An exposed leucine, set on a helix among charged and polar neighbors, was the most distinctive residue of this site on the type II methyltransferase M.MthZI from Methanothermobacter thermautotrophicus. The binder was a nanobody, and its mutants formed a ranked series, each built on the running best and compared with it. All structures and outcomes here were computed by a structure prediction model, and none was tested experimentally.

Target sequence: MKTTHRIYFKNSADMNELKDKSINLVVTSPPYPMVEIWDRLFSELNPKIEETLIDEEDGLRSYNLMHEELEKVWHEVDRVTAPGGVVIINIGDATRKIGKKFQLYPNHVRTIDFFFDRGYQVLPFIIWRKQSNKPTKFMGSGMLPPNAYVTHEHEYILIFRKEGPRQFKTEEERKLRRESAYFWEERNQWFSDVWTDLTGVSQRLNHKNLRKRAAAYPFELAYRLINMYSIMGDWVLDPFLGTGTTMIAAACAGRNSIGYELDHNFKDLIESRINETLKLSNEIVMRRINDHIEFIREKNGKYYSENYKFKVTTRQEQDIRLYYPRTYKKIKNNEFEFFYQEVNPKKERQSKLNI

Starting nanobody: DVQLVESGGGLVQAGGSLRLSCAASNFQFSYDWMYWGRQAPGKGREWVSGISGSGDSTAYASSVKGRFTISRDNAKNTLYLQMNNLKPEDTALYYCARGERYGSYSYYFEYWGQGTQVTVSS

Computed backbone of the complex, before any changes:
Amino acid sequence: MKTTHRIYFKNSADMNELKDKSINLVVTSPPYPMVEIWDRLFSELNPKIEETLIDEEDGLRSYNLMHEELEKVWHEVDRVTAPGGVVIINIGDATRKIGKKFQLYPNHVRTIDFFFDRGYQVLPFIIWRKQSNKPTKFMGSGMLPPNAYVTHEHEYILIFRKEGPRQFKTEEERKLRRESAYFWEERNQWFSDVWTDLTGVSQRLNHKNLRKRAAAYPFELAYRLINMYSIMGDWVLDPFLGTGTTMIAAACAGRNSIGYELDHNFKDLIESRINETLKLSNEIVMRRINDHIEFIREKNGKYYSENYKFKVTTRQEQDIRLYYPRTYKKIKNNEFEFFYQEVNPKKERQSKLNI
Amino acid sequence: DVQLVESGGGLVQAGGSLRLSCAASNFQFSYDWMYWGRQAPGKGREWVSGISGSGDSTAYASSVKGRFTISRDNAKNTLYLQMNNLKPEDTALYYCARGERYGSYSYYFEYWGQGTQVTVSS
């Protein structure tokens, strides 16, 4: 098994390298309108934005102009997304004072409106609960009603589907779909409309296995979403690639990927992160197997996986296969090909010899 | 809360050297990629360097490659940036950061310190 991964270092408002209807899944997190750290980026894209923020102090106009810049990218996302394709956007609302006026700027509403107006089905989406780093910022009058404000401590994982449920017409596609299934207990954890187990705050107890943390929480977010909404061999797009998290997660999930990143200085960082993750890729993927073995030990599973010789909870889990990227090669500057091996749950003898 | 405290900045002549430190607390320091960024007057934030949790993998922005060296001491929960052959264009507020937001641009990191000023005179 092989996958292909490409990086384009340019503004994703133009994705002319991609053909219409060529992408099965989009997983991305854009710059957040009205979040101060992004003001410079948006102002460089449209100088009127700086004017509205500073000279006019017109927050609503700033918000609209910033979303117009993002919508150039969403138009390209719409063009390249295949029928039955899924678009997942992690975005947070911004709380911000402009001049003397404080308000929440509802980025999730504007994003939903864009795709809804274009005929996408808005699927049940996820509230990603994260504690604030600055819980006292924007308290308003504090303990004095009615001018105190709620602390904003969540983001959204918005989920859109183009043109109805995806069809799997060939036996090869249907086989890959069955092999790409997830375990019952993963379904129960992952398909919750509130996520609290992927926090940005380090308040966790010390854990026994250091290697469980080799995948930072941004990786786990992407890896979970990719497994939930794609099958092996699918094409995953991230128009705001950043440090390469979506591409690395797609590789660990056996999906092809394409990323756009404006800042070419990230090239070496992305390659270094790929190399570090590949050292741990078997362990990352095997964690799913090991967690299942532990889960099913205490259950009366009604079905059986012949692939891995363990019980499963549902008939749909019987054909699950997991692969990890073992090696990669650079085909061209900014293009990678990954080579896979299937996980081996019976390697306990090999683990004992190697420890 | 995650805490990151930078130190080691100052005034230095061009061609000189400085070593920045970042003391980290309230998270599992050895698990996360750590980063240095900077912000020059009138410019946006710029990514400078990154290092993996183990310290085995490093990366540098093209403008500092060969002059700057990132390192970490996981026993002391401390991140370092050795800056050699400093140039006036290296003048900036330098900050360390833990991890990155999912799918974000380079200068959108989850946690930042207060920063330490580096000023390079001609």
């Amino acid at each position: 098994m092989k996958t292909t991964h490409r990086i384009y270092f340019k503004n994703s408002a133009d994705m002319n390298e991609l053909k219409d209807k060529s992408i099965n899944l989009v997983v991305t997190s854009p710059p957040y309108p009205m979040v101060e750290i992004w003001d410079r980026l948006f102002s460089e894209l449209n100088p009127k934005i700086e004017e509205t923020l500073i000279d006019e102090e017109d927050g609503l106009r700033s918000y609209n102009l910033m979303h117009e810049e993002l919508e150039k990218v969403w138009h390209e996302v719409d063009r390249v997304t295949a029928p039955g394709g899924v678009v997942i956007i992690n975005i947070g609302d911004a709380t911000r004072k402009i001049g003397k006026k404080f308000q929440l700027y509802p980025n999730h509403v504007r994003t939903i409106d864009f795709f809804f107006d274009r005929g996408y089905q808005v699927l049940p989406f996820i509230i990603w609960r994260k504690q604030s780093n600055k819980p006292t910022k924007f308290m308003g009058s504090g303990m004095l009603p009615p001018n105190a404000y709620v602390t904003h401590e969540h983001e959204y994982i918005l989920i859109f589907r183009k043109e109805g449920p995806r069809q799997f017409k060939t036996e090869e596609e249907r086989k890959l779909r069955r092999e790409s299934a997830y375990f019952w207990e993963e379904r129960n954890q992952w398909f919750s409309d509130v996520w609290t187990d992927l926090t940005g705050v380090s308040q966790r107890l010390n854990h026994k296995n250091l290697r469980k943390r080799a995948a930072a929480y941004p990786f786990e977010l992407a890896y979970r979403l990719i497994n939930m909404y794609s099958i092996m061999g699918d094409w995953v797009l991230d128009p705001f690639l950043g440090t390469g998290t979506t591409m690395i997660a797609a590789a660990c999930a056996g999906r092809n990927s394409i990323g756009y990143e404006l800042d070419h200085n990230f090239k070496d960082l992305i390659e270094s992160r790929i190399n570090e993750t590949l050292k741990l890729s078997n362990e990352i993927v095997m964690r799913r197997i090991n967690d299942h073995i532990e889960f099913i030990r205490e259950k009366n599973g009604k079905y059986y996986s012949e692939n891995y010789k363990f019980k499963v909870t549902t008939r749909q889990e019987q054909d699950i296969r997991l692969y990890y990227p073992r090696t990669y090669k650079k085909i061209k500057n900014n293009e990678f090909e990954f080579f896979y091996q299937e996980v081996n749950p019976k390697k306990e003898r090999q683990s004992k010899l190697n420890i | 809360d995650v805490q990151l405290v930078e130190s080691g900045g100052g005034l230095v002549q061009a061609g000189g050297s400085l070593r920045l430190s970042c003391a980290a607390s309230n998270f599992q320091f050895s698990y996360d990629w750590m980063y240095w960024g900077r912000q020059a007057p009138g410019k946006g934030r710029e990514w400078v360097s990154g290092i993996s949790g183990s310290g085995d993998s490093t990366a540098y922005a093209s403008s500092v490659k060969g002059r700057f060296t990132i390192s970490r001491d996981n026993a002391k929960n401390t991140l370092y940036l050795q800056m050699n052959n400093l140039k006036p264009e290296d003048t900036a507020l330098y900050y360390c950061a833990r991890g990155e937001r999912y799918g974000s641009y380079s200068y959108y990191f989850e946690y930042w310190g207060q920063g330490t000023q580096v000023t390079v005179s001609s």

Residue numbers run sequentially along each chain and follow no antibody scheme. In the starting model, that leucine, target L269, was surrounded by binder W33, Y35, W47 and A59. The nanobody's CDR3 loop covered a second patch, where its Y102 sat in a pocket that included target V27, T28, S29, N90, P218, L221 and T245.

## Mutant 1: Y31W/R98K

Binder Y31, in CDR1, lay against target L210 and R213, while R98, at the base of CDR3, had no lasting contact with the target. With both swapped, computed binding went down sharply, and the starting design remained the running best.

The mutant could not be placed reliably on the target, so its new contacts were unknown. The larger ring may have fitted poorly, or lysine may have supported CDR3 less well than arginine.

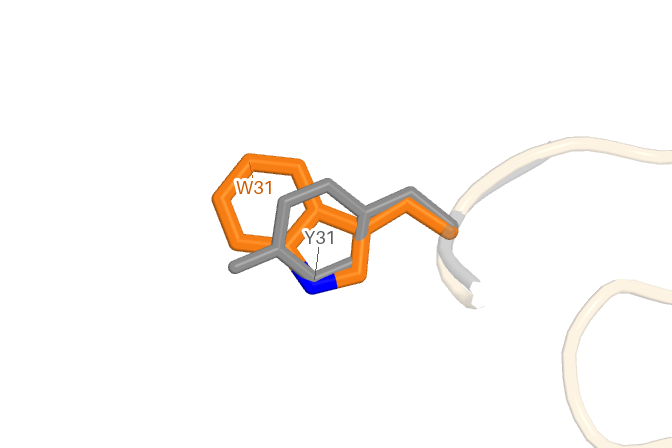
The Y31W swap, with the old side chain gray and the new one orange; target residues, blue in close-ups, were too distant to be drawn here. Each close-up shows one of several predicted models, with close polar atoms joined by dashes; the discussion ignores those that don't recur across predictions.

## Mutant 2: S57W/A59F/Y105M

In the binder's CDR2, S57 hydrogen-bonded to target E276 and A59 rested on target L269. In CDR3, Y105 touched target P31, W38 and F240. The three swaps were predicted to impair binding severely and were dropped.

No trustworthy pose emerged. Phenylalanine may have crowded the helix where alanine had fitted, but the added bulk at 57 or the lost ring at 105 could also have been responsible.

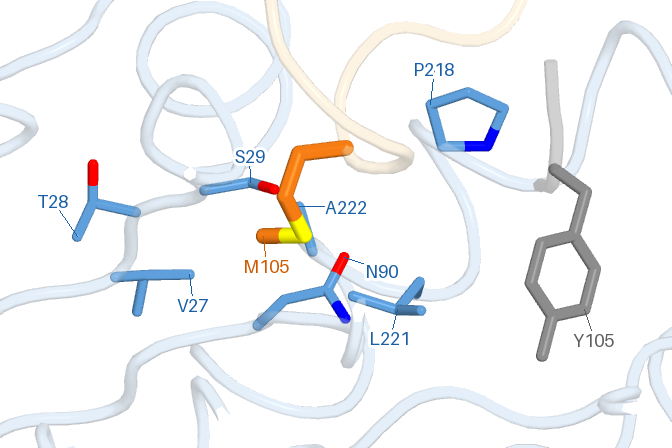
The Y105M swap, shown with target V27, T28, S29, N90, P218, L221 and A222.

## Mutant 3: D56Y/S57Q/S104Y

Binder D56 only grazed target E276 and K279, binder S57 had its hydrogen bond to E276, and binder S104 sat against target W38. The predicted effect of enlarging all three was strongly negative, so the starting design was kept.

The binding geometry was too uncertain to interpret. One possibility was that tyrosine needed more room than position 104 offered, so close to the part of CDR3 that entered the pocket.

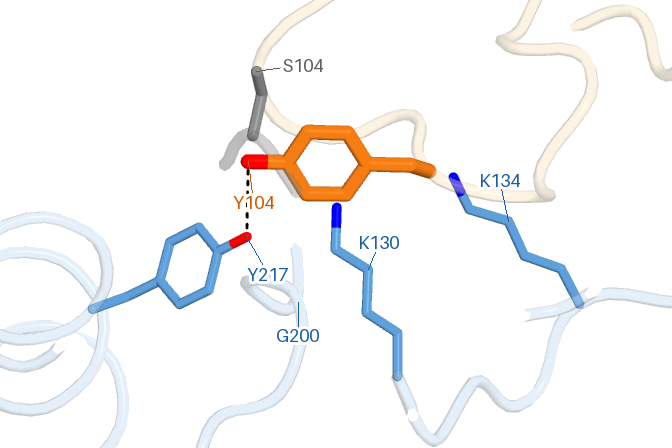
The S104Y swap, shown with target K130, K134, G200 and Y217.

## Mutant 4: N26G/S57Y/Y107R

These swaps involved all three binder loops. N26 had no regular partner on the target, S57 bonded to target E276, and Y107 leaned on target W38. Predicted affinity increased, and this mutant became the running best.

Binder Y57 now lay against target N275 and E276, whereas neither G26 nor R107 held a persistent contact. Elsewhere, binder W33 gained a hydrogen bond to target E276, the backbone of binder Y60 gained one to target D268, and binder Y31 reached target R211. The new tyrosine plausibly helped seat CDR2 along the helix, although no single swap could be credited.

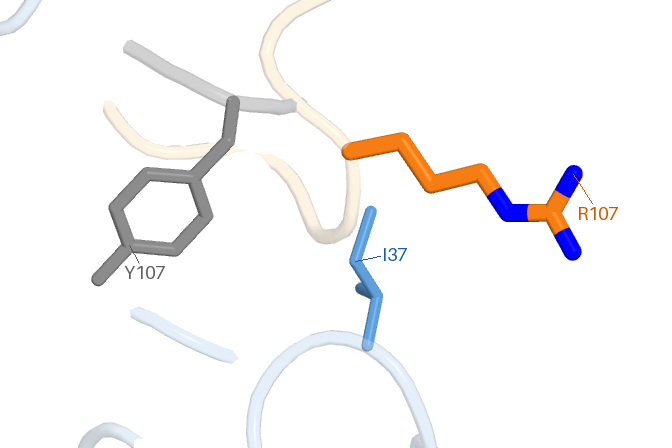
The Y107R swap, shown with target I37.

## Mutant 5: R101M/R107W

Binder R101 had mixed surroundings, forming a salt bridge with target E155 while lying near the positive charge of target K130. Binder R107 had no stable partner. Replacing both with hydrophobic residues left computed binding essentially unchanged, and neither swap was kept.

In a shifted pose, M101 contacted target P218, L221, A222 and T245, and W107 met target F266. However, the hydrogen bond from binder S62 to target N265 disappeared, as did the salt bridge from binder E100 to target R273. The new packing may simply have balanced these losses.

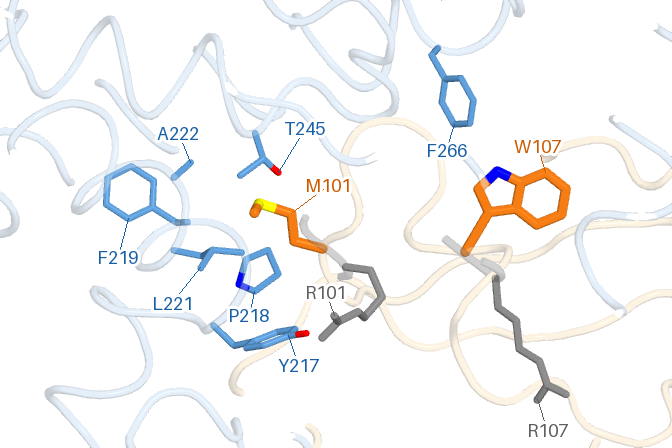
The R101M/R107W swaps, shown with target Y217, P218, F219, L221, A222, T245 and F266.

## Mutant 6: W33Q/R101V

Binder W33 spanned target L269, S272, R273 and E276, with a hydrogen bond to the last of these. Binder R101 still lay by target K130 and E155. This pair of swaps was predicted to diminish binding greatly and was set aside.

The model found no dependable placement. Glutamine can donate a hydrogen bond but lacks the broad face of tryptophan, so lost packing on the helix was a likely cause. A contribution from the valine could not be excluded.

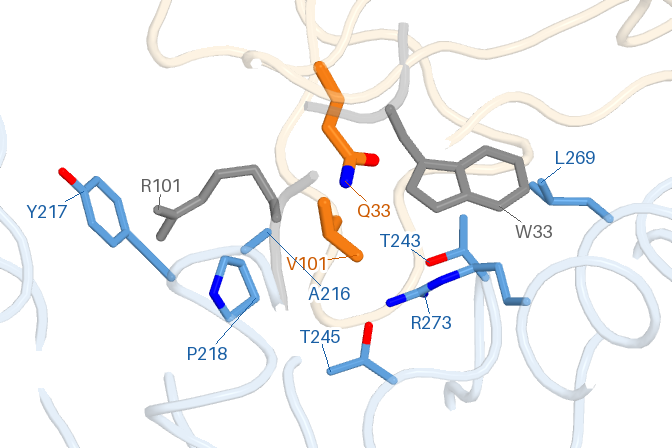
The W33Q/R101V swaps, shown with target A216, Y217, P218, T243, T245, L269 and R273.

## Mutant 7: G26N/S104K/R107Y

Two swaps restored starting residues at binder G26 and R107, neither of which engaged the target consistently. The third replaced S104, which touched target P31 and W38 and shared a backbone hydrogen bond with target S29. Predicted affinity decreased steeply, leaving mutant 4 as the running best.

New contacts could not be assigned with confidence. Since the starting design had accommodated both N26 and Y107, suspicion fell on the long, charged lysine at 104, though it was never tested alone.

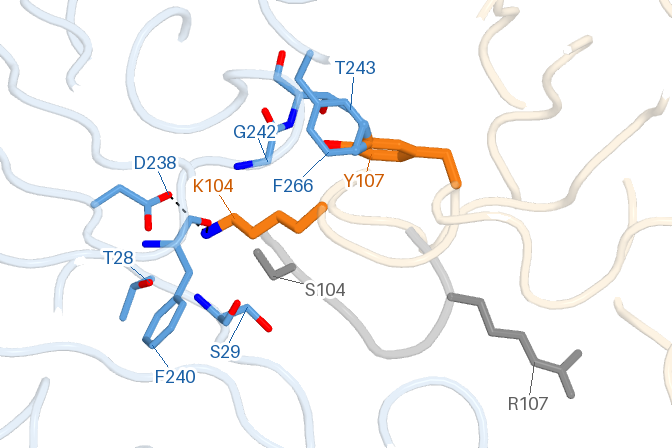
The S104K/R107Y swaps, shown with target T28, S29, D238, F240, G242, T243 and F266.

## Mutant 8: Q28T/R101T

Binder Q28 made no sustained contact, while binder R101 paired with target E155 close to the like charge of target K130. With threonine at both positions, computed binding went up slightly, and this mutant became the running best.

Binder T28 also lacked a partner, and T101 only brushed target K130 and Y217. As the pose moved, the backbone of binder G103 bonded to target S29, and binder Y102 gained target W128 but lost contacts with target V27, T28 and A222. Relief of repulsion near K130 may have just outweighed the lost salt bridge, but the two swaps were not separated.

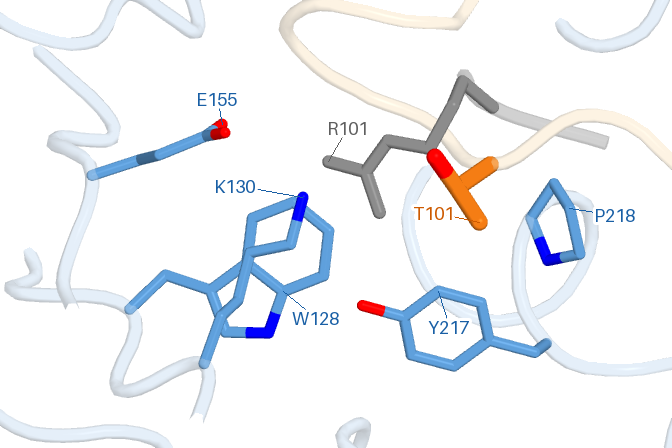
The R101T swap, shown with target W128, K130, E155, Y217 and P218.

## Mutant 9: E110Y

Binder E110, near the end of CDR3, had formed a salt bridge with target K130 in the starting design but had no steady partner in the running best. The predicted effect of tyrosine here was negative, and the glutamate stayed.

Y110 found no partner either. The nanobody shifted, gaining contacts between its Y31 and target R204 and L205, but losing the hydrogen bonds from its S62 to target N265 and from its G103 to target S29. Local contacts did not explain the decline, although removing a negative charge may have mattered at longer range.

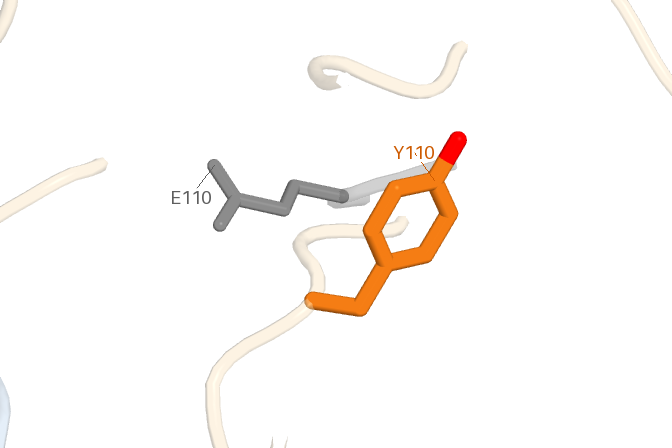
The E110Y swap, with no target residue near enough to be drawn.

## Mutant 10: W33D

This swap put a short acid in place of the binder tryptophan that covered target L269, S272, R273 and E276. Computed binding went down drastically, so W33 was retained.

Although no reliable pose was available, the single swap tied the loss to position 33. Aspartate probably left the helix surface uncovered, and it would have offered target E276 a like charge instead of a hydrogen bond donor.

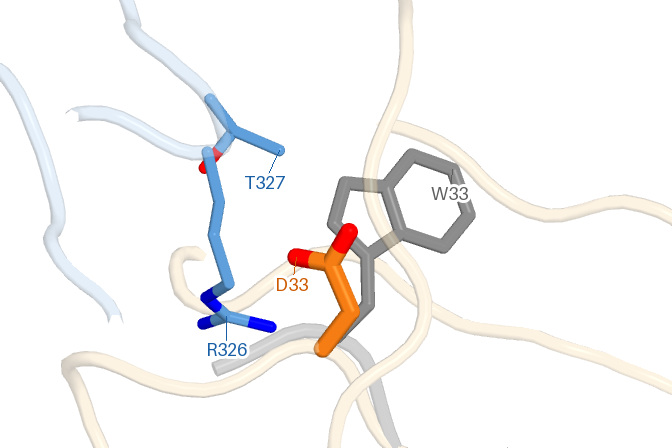
The W33D swap, shown with target R326 and T327.

## Mutant 11: A59S/T101R

Binder A59 nestled against target D268 and L269, and binder T101 lightly touched target K130 and Y217. Together the swaps were predicted to impair binding heavily, and mutant 8 remained the running best.

S59 kept the packing and added hydrogen bonds to target D268 and the backbone of L269. R101 returned to target E155 and K130. Yet the pose shifted, and binder framework residues W47, Y60 and A61 lost contacts with target F266, D268 and N265, respectively. Because the earlier removal of R101 had accompanied only a slight gain, the serine was the likelier culprit, perhaps by pulling the neighboring framework out of position.

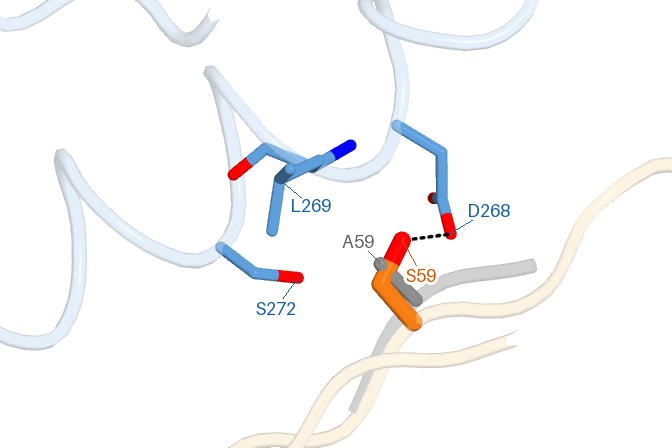
The A59S swap, shown with target D268, L269 and S272.

## Mutant 12: E110N

Binder E110, still without a regular contact, was swapped for a shorter, neutral amide. Predicted affinity stayed about level, and the swap was not carried forward.

N110 skimmed target K130 and N133. In the altered pose, binder R45 engaged target I37 and binder T28 met target L205, while binder S62 and G103 lost their hydrogen bonds to the target. A negative charge at 110 thus appeared dispensable, suggesting that tyrosine's bulk had been its greater drawback.

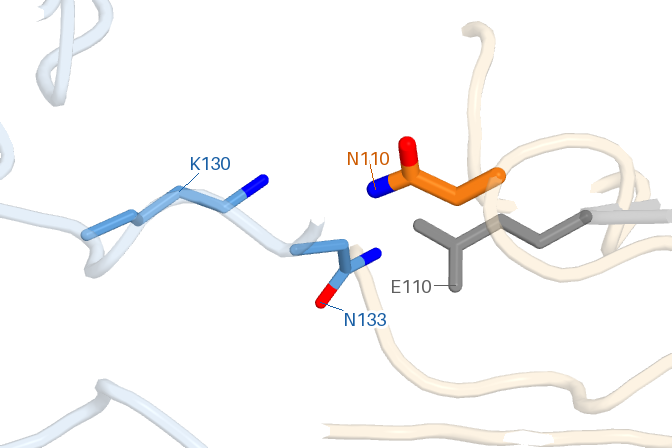
The E110N swap, shown with target K130 and N133.

## Mutant 13: E110D

Here the same unpartnered binder glutamate was shortened by one methylene, keeping its charge. The swap was predicted to boost binding, making this mutant the running best.

D110 made only glancing contact with target G200 and V201. The pose adjusted so that binder E100 packed against target R273, binder Y102 against target T245 and binder Y105 against target G92, while contacts with target W128 and G242 were lost. The aspartate's own contacts were too slight to explain the gain. A short acid may have favored a better CDR3 arrangement, with shortness alone, as in asparagine, being insufficient.

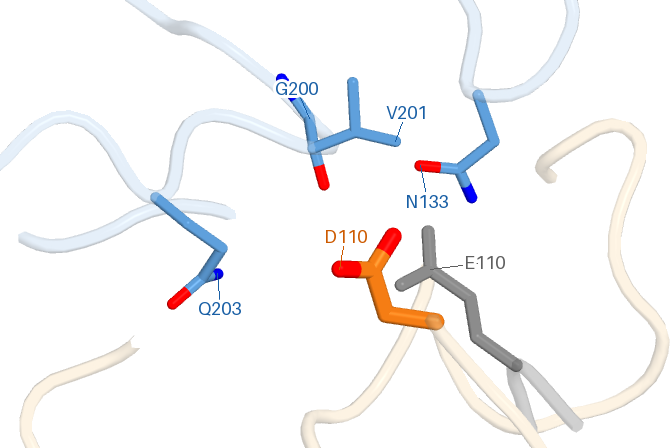
The E110D swap, shown with target N133, G200, V201 and Q203.

## Mutant 14: W33H/G103L/Y105S

Binder W33 held its place over target L269, S272, R273 and E276, and binder G103 just reached target S29, Y32 and E155. Binder Y105 now lay among target Y32, V35, G92 and E155 and bonded to the backbone of target D93. Predicted affinity decreased by a wide margin, and the swaps were discarded.

The complex could not be modelled with confidence. Shrinking two aromatic residues probably removed packing from both patches, and leucine may have crowded or stiffened the loop beside binder Y102.

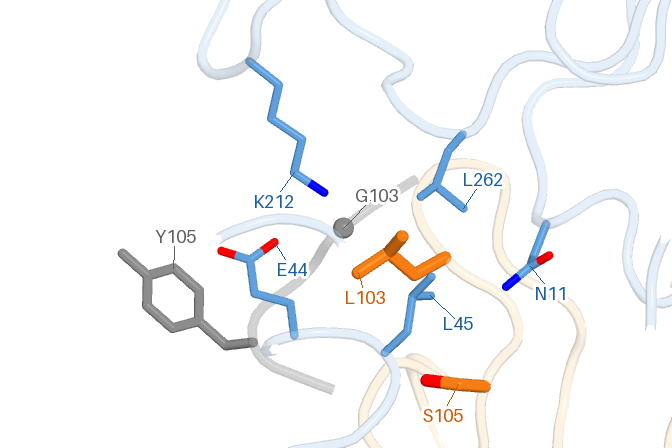
The G103L/Y105S swaps, shown with target N11, E44, L45, K212 and L262.

## The overall best and what the target favored

Mutant 13 was the overall best, carrying N26G/Q28T/S57Y/R101T/Y107R/E110D. Its computed binding was far better than that of the starting design, and its interface was predicted with moderate confidence.

Final nanobody: DVQLVESGGGLVQAGGSLRLSCAASGFTFSYDWMYWGRQAPGKGREWVSGISGSGDYTAYASSVKGRFTISRDNAKNTLYLQMNNLKPEDTALYYCARGETYGSYSRYFDYWGQGTQVTVSS

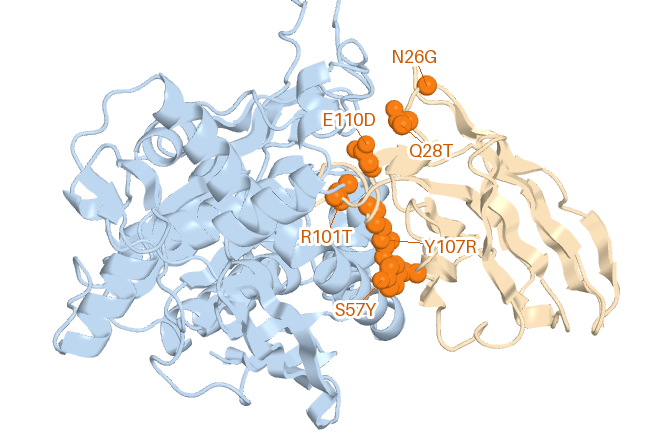
The whole final complex, with the target pale blue, the binder pale orange and the side chains that differ from the start as orange spheres.

Along the helix bearing target L269, the predictions favored aromatic packing bordered by polar contacts. Tryptophan at binder position 33 had the clearest support, since every mutant replacing it fared far worse, including a single swap. Tyrosine at 57 and alanine at 59 were also favored, though only on evidence from combined swaps. Binder Y35 and W47 completed the packing, and binder K65 formed a salt bridge with target D268, but none of these was varied.

In CDR3, the best model had binder Y102, also never varied, filling the pocket and hydrogen-bonding to target T246, with binder Y105 providing another ring and hydrogen bond. The predictions favored aspartate at binder position 110 and, more tentatively, threonine at 101 and small residues at 103 and 104. They argued against replacing W33 or putting a bulky ring at 110 and, less certainly, against a large or polar residue at 59, long side chains at 103 or 104, and loss of the tyrosine at 105.